The target is a GRAM domain-containing protein from Vagococcus silagei.

Target sequence: MNTYFTLNTLNSSQTSFALLSIDDSYLILKITTGRLKKEKKIISLKDAQHIGMDSYHTSKRLFIVIGNETYFFYENGAGVIHYLYKHLSQITEVKKYA

Starting binder sequence: NSSASAESEARALPSLYRMIHEGSLKGIIQPVILFSRIVRGSDLSEAQVRELKQDARDRRAALAAAGPAKNAAKIRVFDQMFADLEEKERRLQQ

The predicted pose of the binder on its target:
């Protein structure tokens, strides 16, 4: 599934497109654009400190806080936020913010 | 309204503090916005909010000690986050 995400670290904020897949408790991002093209990011959902969903410019957004990183996933019209919510809520709590 | 939500929020907010304290001004924009969103909608207790207020004061003091002029923008950011926590505390006391 194609996704648009932002990764914030201590030293950077970078937005990329990636092919998203879920394997057990791992969220897999195969980055297709930008400096990180052909890179793979694997997020261990067991290590996530907090997962939430809010509204961002009238669209749904999902965020993951893990260590010194934050991941932001944005709705791109293909239902990616609904897909993430459905699968991640089976593994851990996803809090909906108003 | 679950204690699991409050526990995960209480773990995540100190991580956001570290990112905001140590990160570049451009890199922290989204973490700062996220901090405000989580605090406002959180299930945190008054005790958890007070601990977060103290942590914000400590980080502000460290920024000021390191150089109040060069850190002025981040000091303002921590002052705003402290204000968000004070508003949360007031709502919990109602």
């Amino acid at each position: 599934m194609n996704t648009y995400f932002t990764l914030n670290t201590l030293n950077s904020s970078q937005t990329s497109f990636a092919l998203l897949s879920i394997d057990d408790s791992y969220l897999i991002l195969k980055i297709t654009t930008g400096r990180l093209k052909k890179e793979k990011k694997i997020i261990s959902l067991k290590d996530a400190q907090h997962i939430g969903m809010d509204s961002y410019h009238t669209s749904k957004r999902l965020f993951i806080v893990i260590g010194n990183e934050t991941y932001f996933f944005y709705e791109n019209g293909a239902g990616v936020i609904h897909y993430l919510y459905k699968h991640l809520s089976q593994i851990t709590e996803v809090k909906k913010y108003a | 309204n679950s204690s699991a939500s409050a526990e995960s929020e209480a773990r995540a907010l100190p991580s956001l503090y570290r990112m905001i304290h140590e990160g570049s001004l451009k890199g922290i924009i989204q973490p700062v916005i996220l901090f405000s969103r989580i605090v406002r909608g959180s299930d945190l207790s008054e005790a958890q909010v007070r601990e977060l207020k103290q942590d914000a004061r400590d980080r502000r003091a460290a920024l000021a000690a390191a150089g109040p002029a060069k850190n002025a923008a981040k000091i303002r950011v921590f002052d705003q986050m402290f204000a968000d926590l004070e508003e949360k505390e007031r709502r919990l006391q109602q």

The structures and binding changes described here are a computational model's predictions, not experimental observations.

## Mutant 1: S5R

In this binder, S5R is predicted to reduce binding. S5, in the binder's first helix, hydrogen bonds to target K95 and, through its backbone, to target E93. Arginine replaces these bonds with packing against both residues and a salt bridge to E93. It also brings a positive charge close to K95, which may outweigh the new ion pair. The starting design remains the baseline.

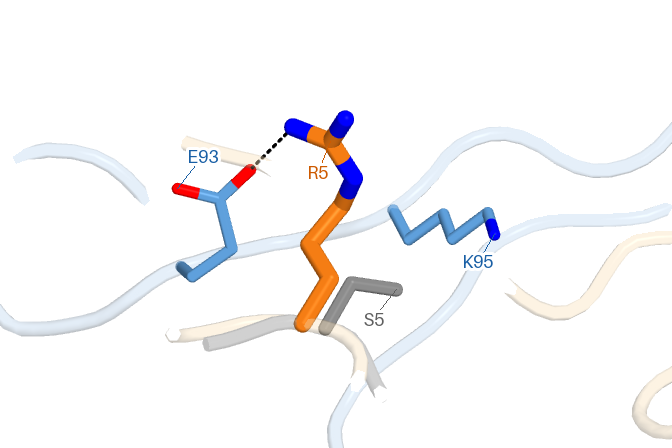
S5R near target E93 and K95, with the old side chain in gray, the new one in orange and target residues in blue. The close-ups each come from a single predicted structure, whose polar contacts are dashed; the description keeps to bonds found in a majority of the models.

## Mutant 2: S15T

S15T, when placed in the baseline, favorably shifts predicted binding. Serine at this first-helix position hydrogen bonds to target Q49. Threonine preserves that bond and also rests against target V65, so its extra methyl group probably adds nonpolar contact without sacrificing the hydroxyl. Although binder Q30 loses a hydrogen bond to target R61, this mutant becomes the baseline.

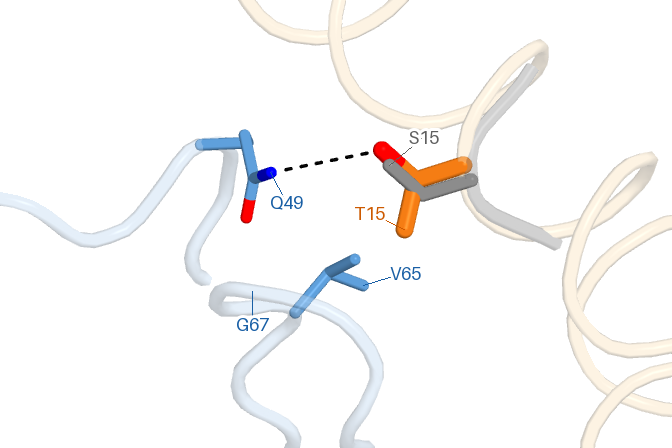
S15T with target Q49, V65 and G67.

## Mutant 3: E87R

Basically, E87R pushes predicted binding neither up nor down. The position lies in the binder's fourth helix, where neither side chain makes lasting contact with the target. That separation probably explains why even a charge reversal is tolerated. The baseline keeps E87.

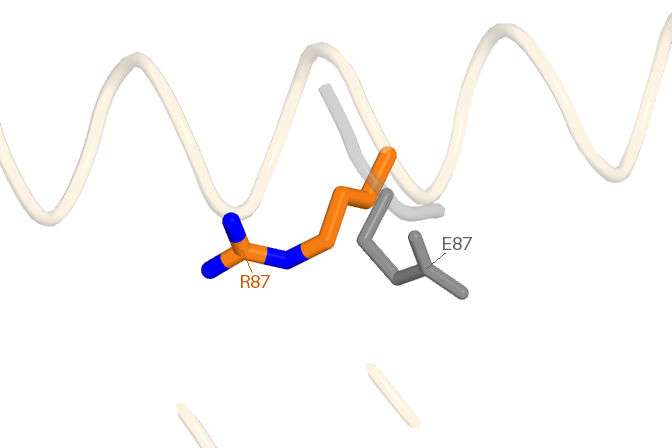
E87R, with no target residue close enough to show.

## Mutant 4: S42A

With S42A in place, predicted binding falls sharply. S42, in the loop after the binder's second helix, only grazes target K95 and Y97, and alanine grazes K95 alone. Binder E9 gains packing against K95, but the neighboring binder residue D43 loses its salt bridge to that lysine. The serine hydroxyl may help hold the loop in a shape that presents D43, and S42 is retained.

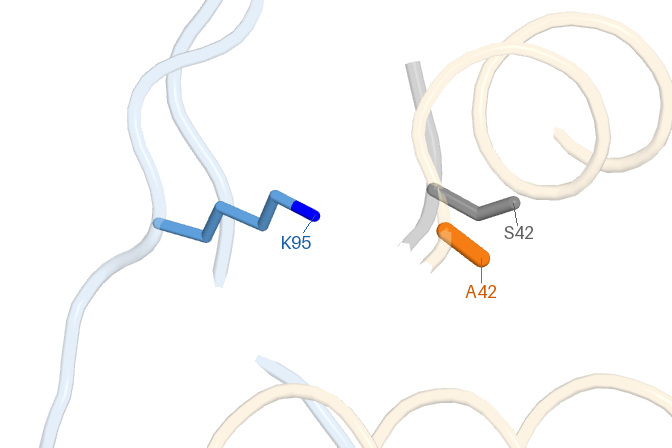
S42A beside target K95.

## Mutant 5: S5R

In this binder, which now carries T15, S5R again lowers predicted binding. Serine's hydrogen bond to target K95 gives way to packing on target E93 and K95 and a salt bridge with E93. The arginine still lies near the positive lysine, so the same repulsion may be at work. The mutation is discarded.

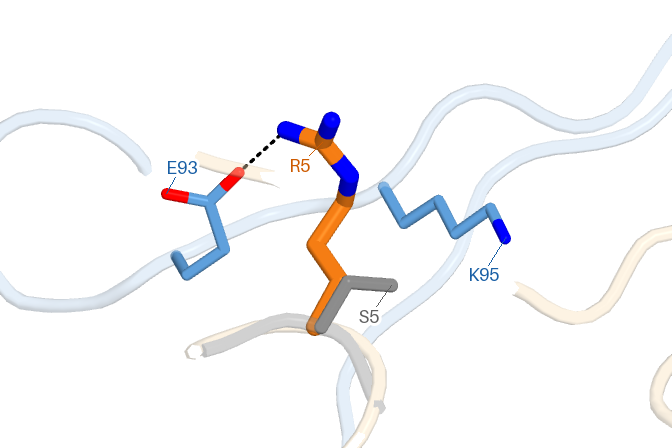
S5R with target E93 and K95.

## Mutant 6: E22Y and S42N

E22Y and S42N, when placed in the baseline, shift predicted binding very unfavorably. In the baseline, E22 of the first helix brushes target L10, while S42 lies lightly against target K95 and Y97. The model cannot place the mutant reliably, so its contacts are unknown and neither mutation can be singled out. Both are dropped.

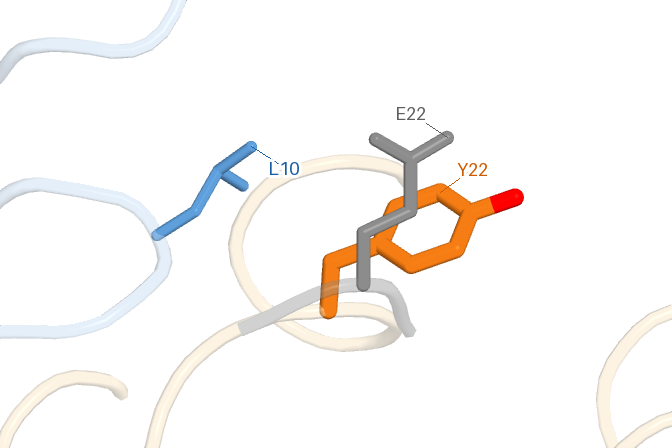
E22Y near target L10.

## Mutant 7: E9N

Basically, E9N pushes predicted binding far downward. From the first helix, E9 packs against target H50, forms a salt bridge with target K95 and hydrogen bonds to target Y97. The mutant has no dependable bound arrangement to inspect. Asparagine is shorter and neutral, however, which suggests that glutamate's reach and charge are needed to join these partners. E9 stays.

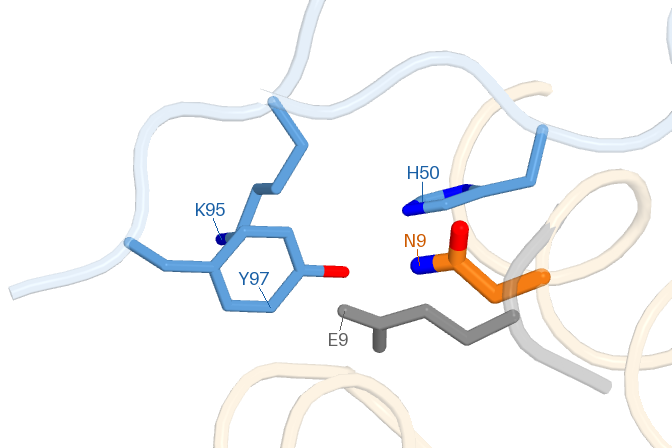
E9N with target H50, K95 and Y97.

## Mutant 8: P14R

With P14R in place, predicted binding rises. Neither residue touches the target consistently, and binder P31 even loses its packing against target N8, so the contacts do not explain the gain. Proline lacks the amide hydrogen that a helical backbone uses for bonding, and removing it may steady the first helix. The new baseline carries R14 and T15.

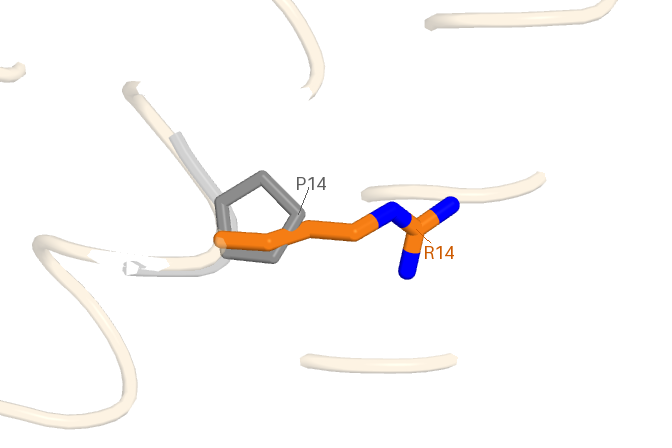
P14R, with no target residue near enough to be drawn.

## Mutant 9: T15R and K70A

In this binder, T15R with K70A greatly reduces predicted binding. R15 lies against target V65 and G67 but lacks threonine's hydrogen bond to target Q49. Binder R18 also loses its bond to target N68, while binder Q30 gains packing on target N8. Loop position 70 makes no regular target contact with either side chain. T15R is therefore the likelier cause, though the pair does not isolate it. Neither is kept.

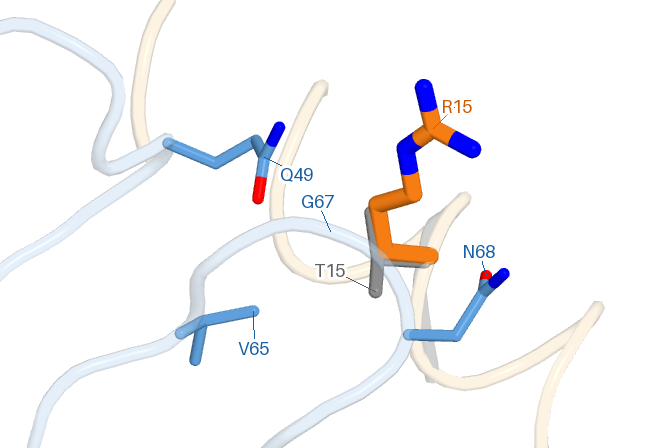
T15R with target Q49, V65, G67 and N68.

## Mutant 10: S24T

S24T, when placed in the baseline, leaves predicted binding about where it was. This binder loop residue forms a backbone-to-backbone hydrogen bond with target L10, which survives the change of side chain. Threonine adds packing against target N11, and binder Q30 settles against target N8, but these contacts apparently contribute little. The baseline keeps S24.

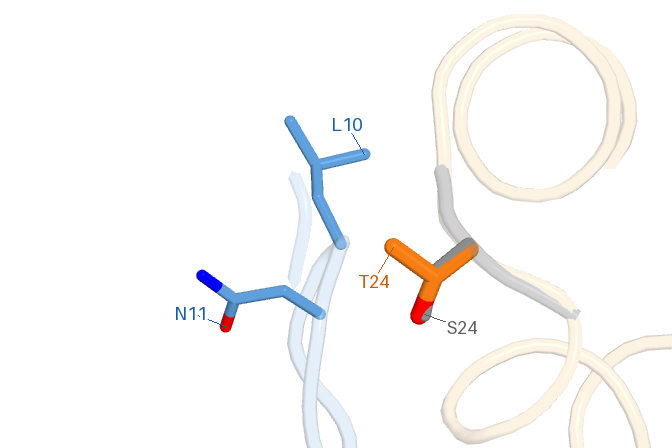
S24T beside target L10 and N11.

## Mutant 11: S24G and G41R

Basically, S24G and G41R together push predicted binding downward. Both backbone hydrogen bonds persist, from position 24 to target L10 and from position 41 to target K95. R41 and binder I38 even gain packing on target Y97, so the contacts leave the decline unexplained. Glycine may loosen the loop, or arginine may strain the end of the second helix. The pair is set aside.

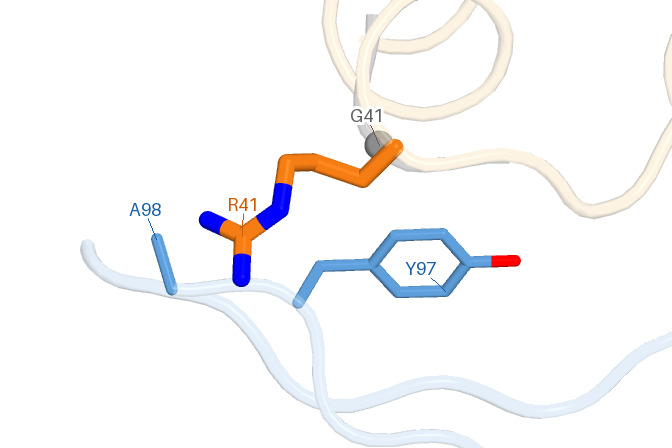
G41R with target Y97 and A98.

## Mutant 12: T15E

With T15E in place, predicted binding drops steeply. Glutamate packs against target Q49 and V65 but does not reproduce threonine's hydrogen bond to Q49. One helical turn along, binder M19 loses contact with target T70. A longer, charged side chain seems poorly suited to this partly nonpolar site, and T15 is retained.

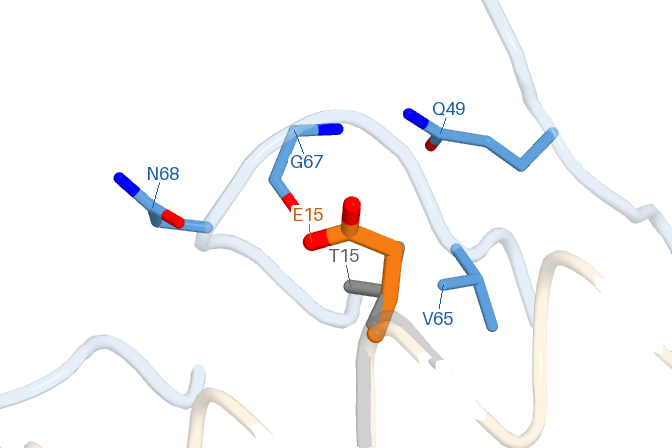
T15E with target Q49, V65, G67 and N68.

## Mutant 13: S5K and L16E

In this binder, S5K combined with L16E strongly reduces predicted binding. S5 has only glancing target contacts in the current baseline, whereas lysine packs on target E93. Position 16 skims target T70 as either leucine or glutamate. Binder S8 gains a hydrogen bond to the backbone of target Q49, but binder M19 loses its packing on target L10, N68 and E69. Either new charge might unsettle the first helix, and neither is adopted.

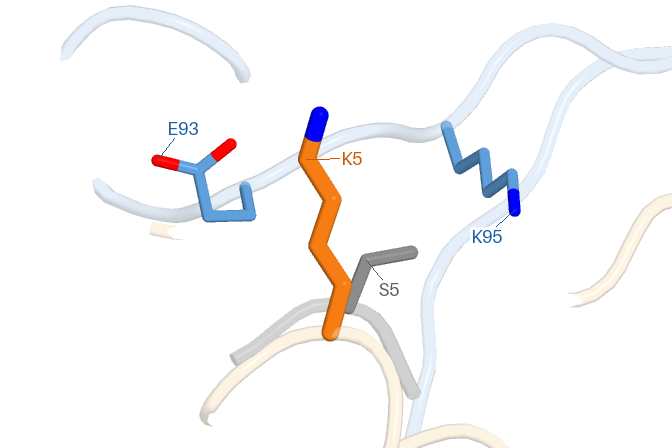
S5K near target E93 and K95.

## Mutant 14: T15N

T15N, when placed in the baseline, shifts predicted binding very unfavorably. Asparagine keeps the hydrogen bond to target Q49 and packs against it, and both N15 and binder R18 bond to the backbone of target G67. Yet position 15 no longer rests on target V65, and binder M19 loses target E69 and T70. The added polar bonds apparently cannot replace this packing. T15 stays, as the only residue tried here that combines the Q49 bond with the V65 contact.

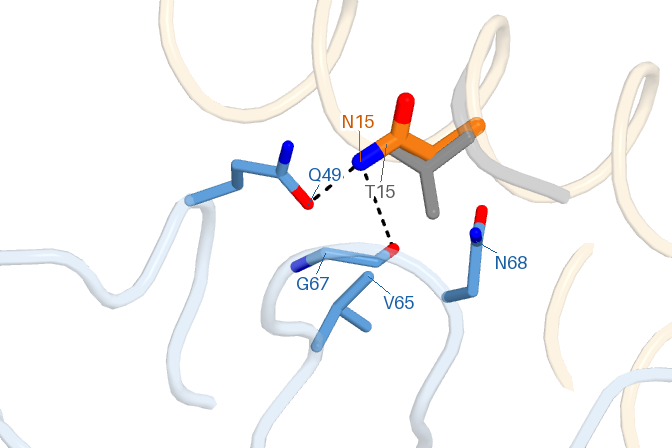
T15N with target Q49, V65, G67 and N68.

## Mutant 15: A12V

Basically, A12V drives predicted binding sharply downward. Valine lies against target H50 and V65, as alanine does, but binder T15 loses both Q49 and V65, and binder M19 loses target N8. New contacts from binder S8, G27 and I38 do not compensate. The branched side chain probably takes up too much room and displaces the first helix, so A12 is kept.

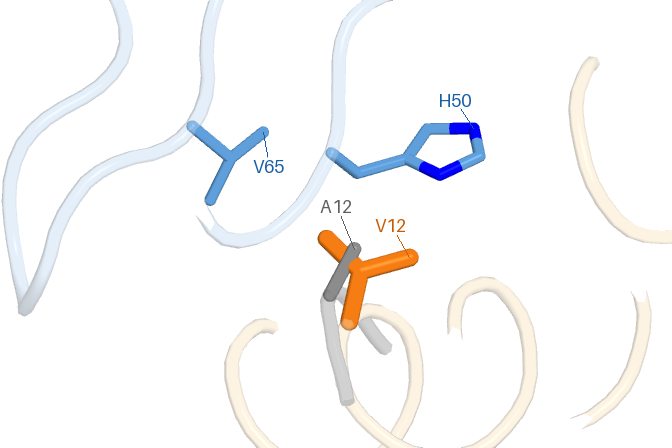
A12V against target H50 and V65.

## Mutant 16: R11P and G23A

With R11P and G23A in place, predicted binding falls steeply. In the baseline, R11 packs against target Q49 and the loop residue G23 just reaches target L10. The mutant's position on the target is too uncertain to assign contacts. Proline could disrupt the first helix, and alanine could restrict a turn that needs glycine, but their effects cannot be separated. Both are rejected.

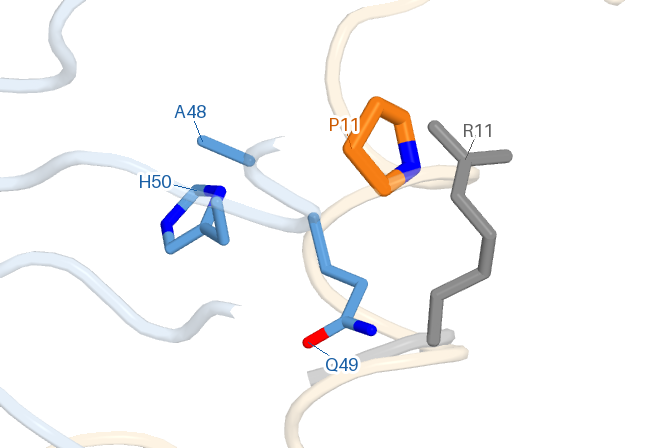
R11P, overlaid on the earlier design's pose, with target A48, Q49 and H50.

## Mutant 17: M19W

In this binder, M19W greatly reduces predicted binding. From the first helix, methionine spans two stretches of the target, N8 to L10 and N68 to T70. Tryptophan retains the first and adds a hydrogen bond to the backbone of target T9, but loses the second entirely. Binder I38 gains packing on target Y97. The rigid ring probably cannot follow a surface that flexible methionine fits, and M19 remains.

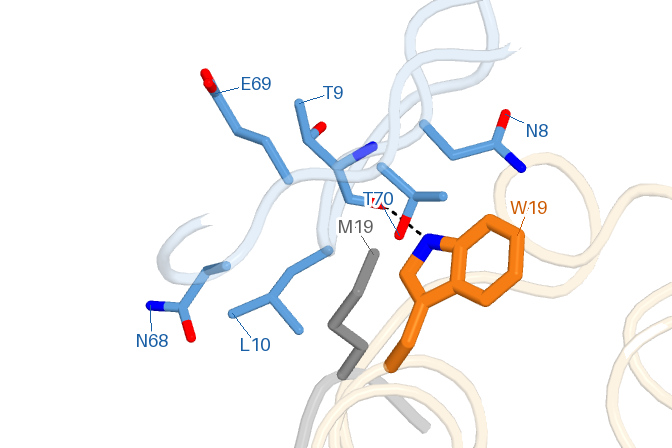
M19W with target N8, T9, L10, N68, E69 and T70.

## Mutant 18: I29E and P31L

I29E and P31L, when placed in the baseline, favorably shift predicted binding. Both lie in the second helix, where neither original residue holds a steady target contact. E29 makes none either, but L31 packs against target N8 and T70. Binder K26 gains packing on target S12, and binder Q30 gains a hydrogen bond to N8. Leucine may both fill space and regularize the helix, although a contribution from I29E cannot be excluded. Both are carried forward.

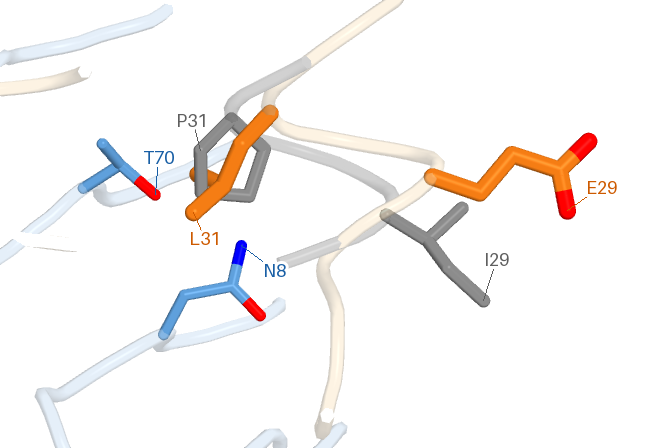
P31L and I29E with target N8 and T70.

## What the target favors

The best design combines P14R, S15T, I29E and P31L. It has a confidently modelled interface and is predicted to bind far better than the starting design.

Final binder sequence: NSSASAESEARALRTLYRMIHEGSLKGIEQLVILFSRIVRGSDLSEAQVRELKQDARDRRAALAAAGPAKNAAKIRVFDQMFADLEEKERRLQQ

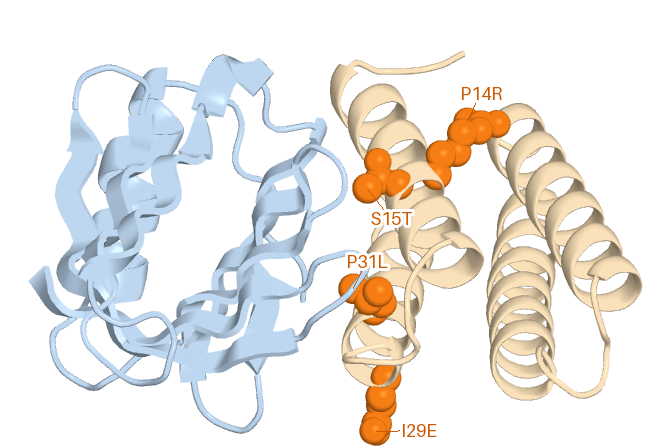
The final complex, with the target in pale blue, the binder in pale orange and side chains that differ from the start as orange spheres.

Along the binder's first helix, the predictions favor closely fitted side chains: glutamate at 9 for target K95 and Y97, alanine at 12 against H50 and V65, threonine at 15 for Q49 and V65, and flexible methionine at 19 between the N8 and T70 stretches. Binder S8 and R18 add hydrogen bonds to target H50 and N68, and the backbone of binder S24 pairs with target L10.

On the second helix, the favored design sets nonpolar L31 against target N8 and T70, L34 against F63 and F72, and I38 against F63. Binder Q30 hydrogen bonds to target N8 and Y74, and binder R37 pairs with target D54, although L34, I38, Q30 and R37 were never varied. Target K95 is met by the backbone of binder G41 and the charge of binder D43, apparently supported by S42.

The predictions argue against extra bulk at binder positions 12, 15 and 19, arginine at 5 beside target K95, and loss of the acid at 9 or the serine at 42. They also tend to favor helices free of proline, and they give little reward for new contacts gained at the expense of the packing around T15 and M19.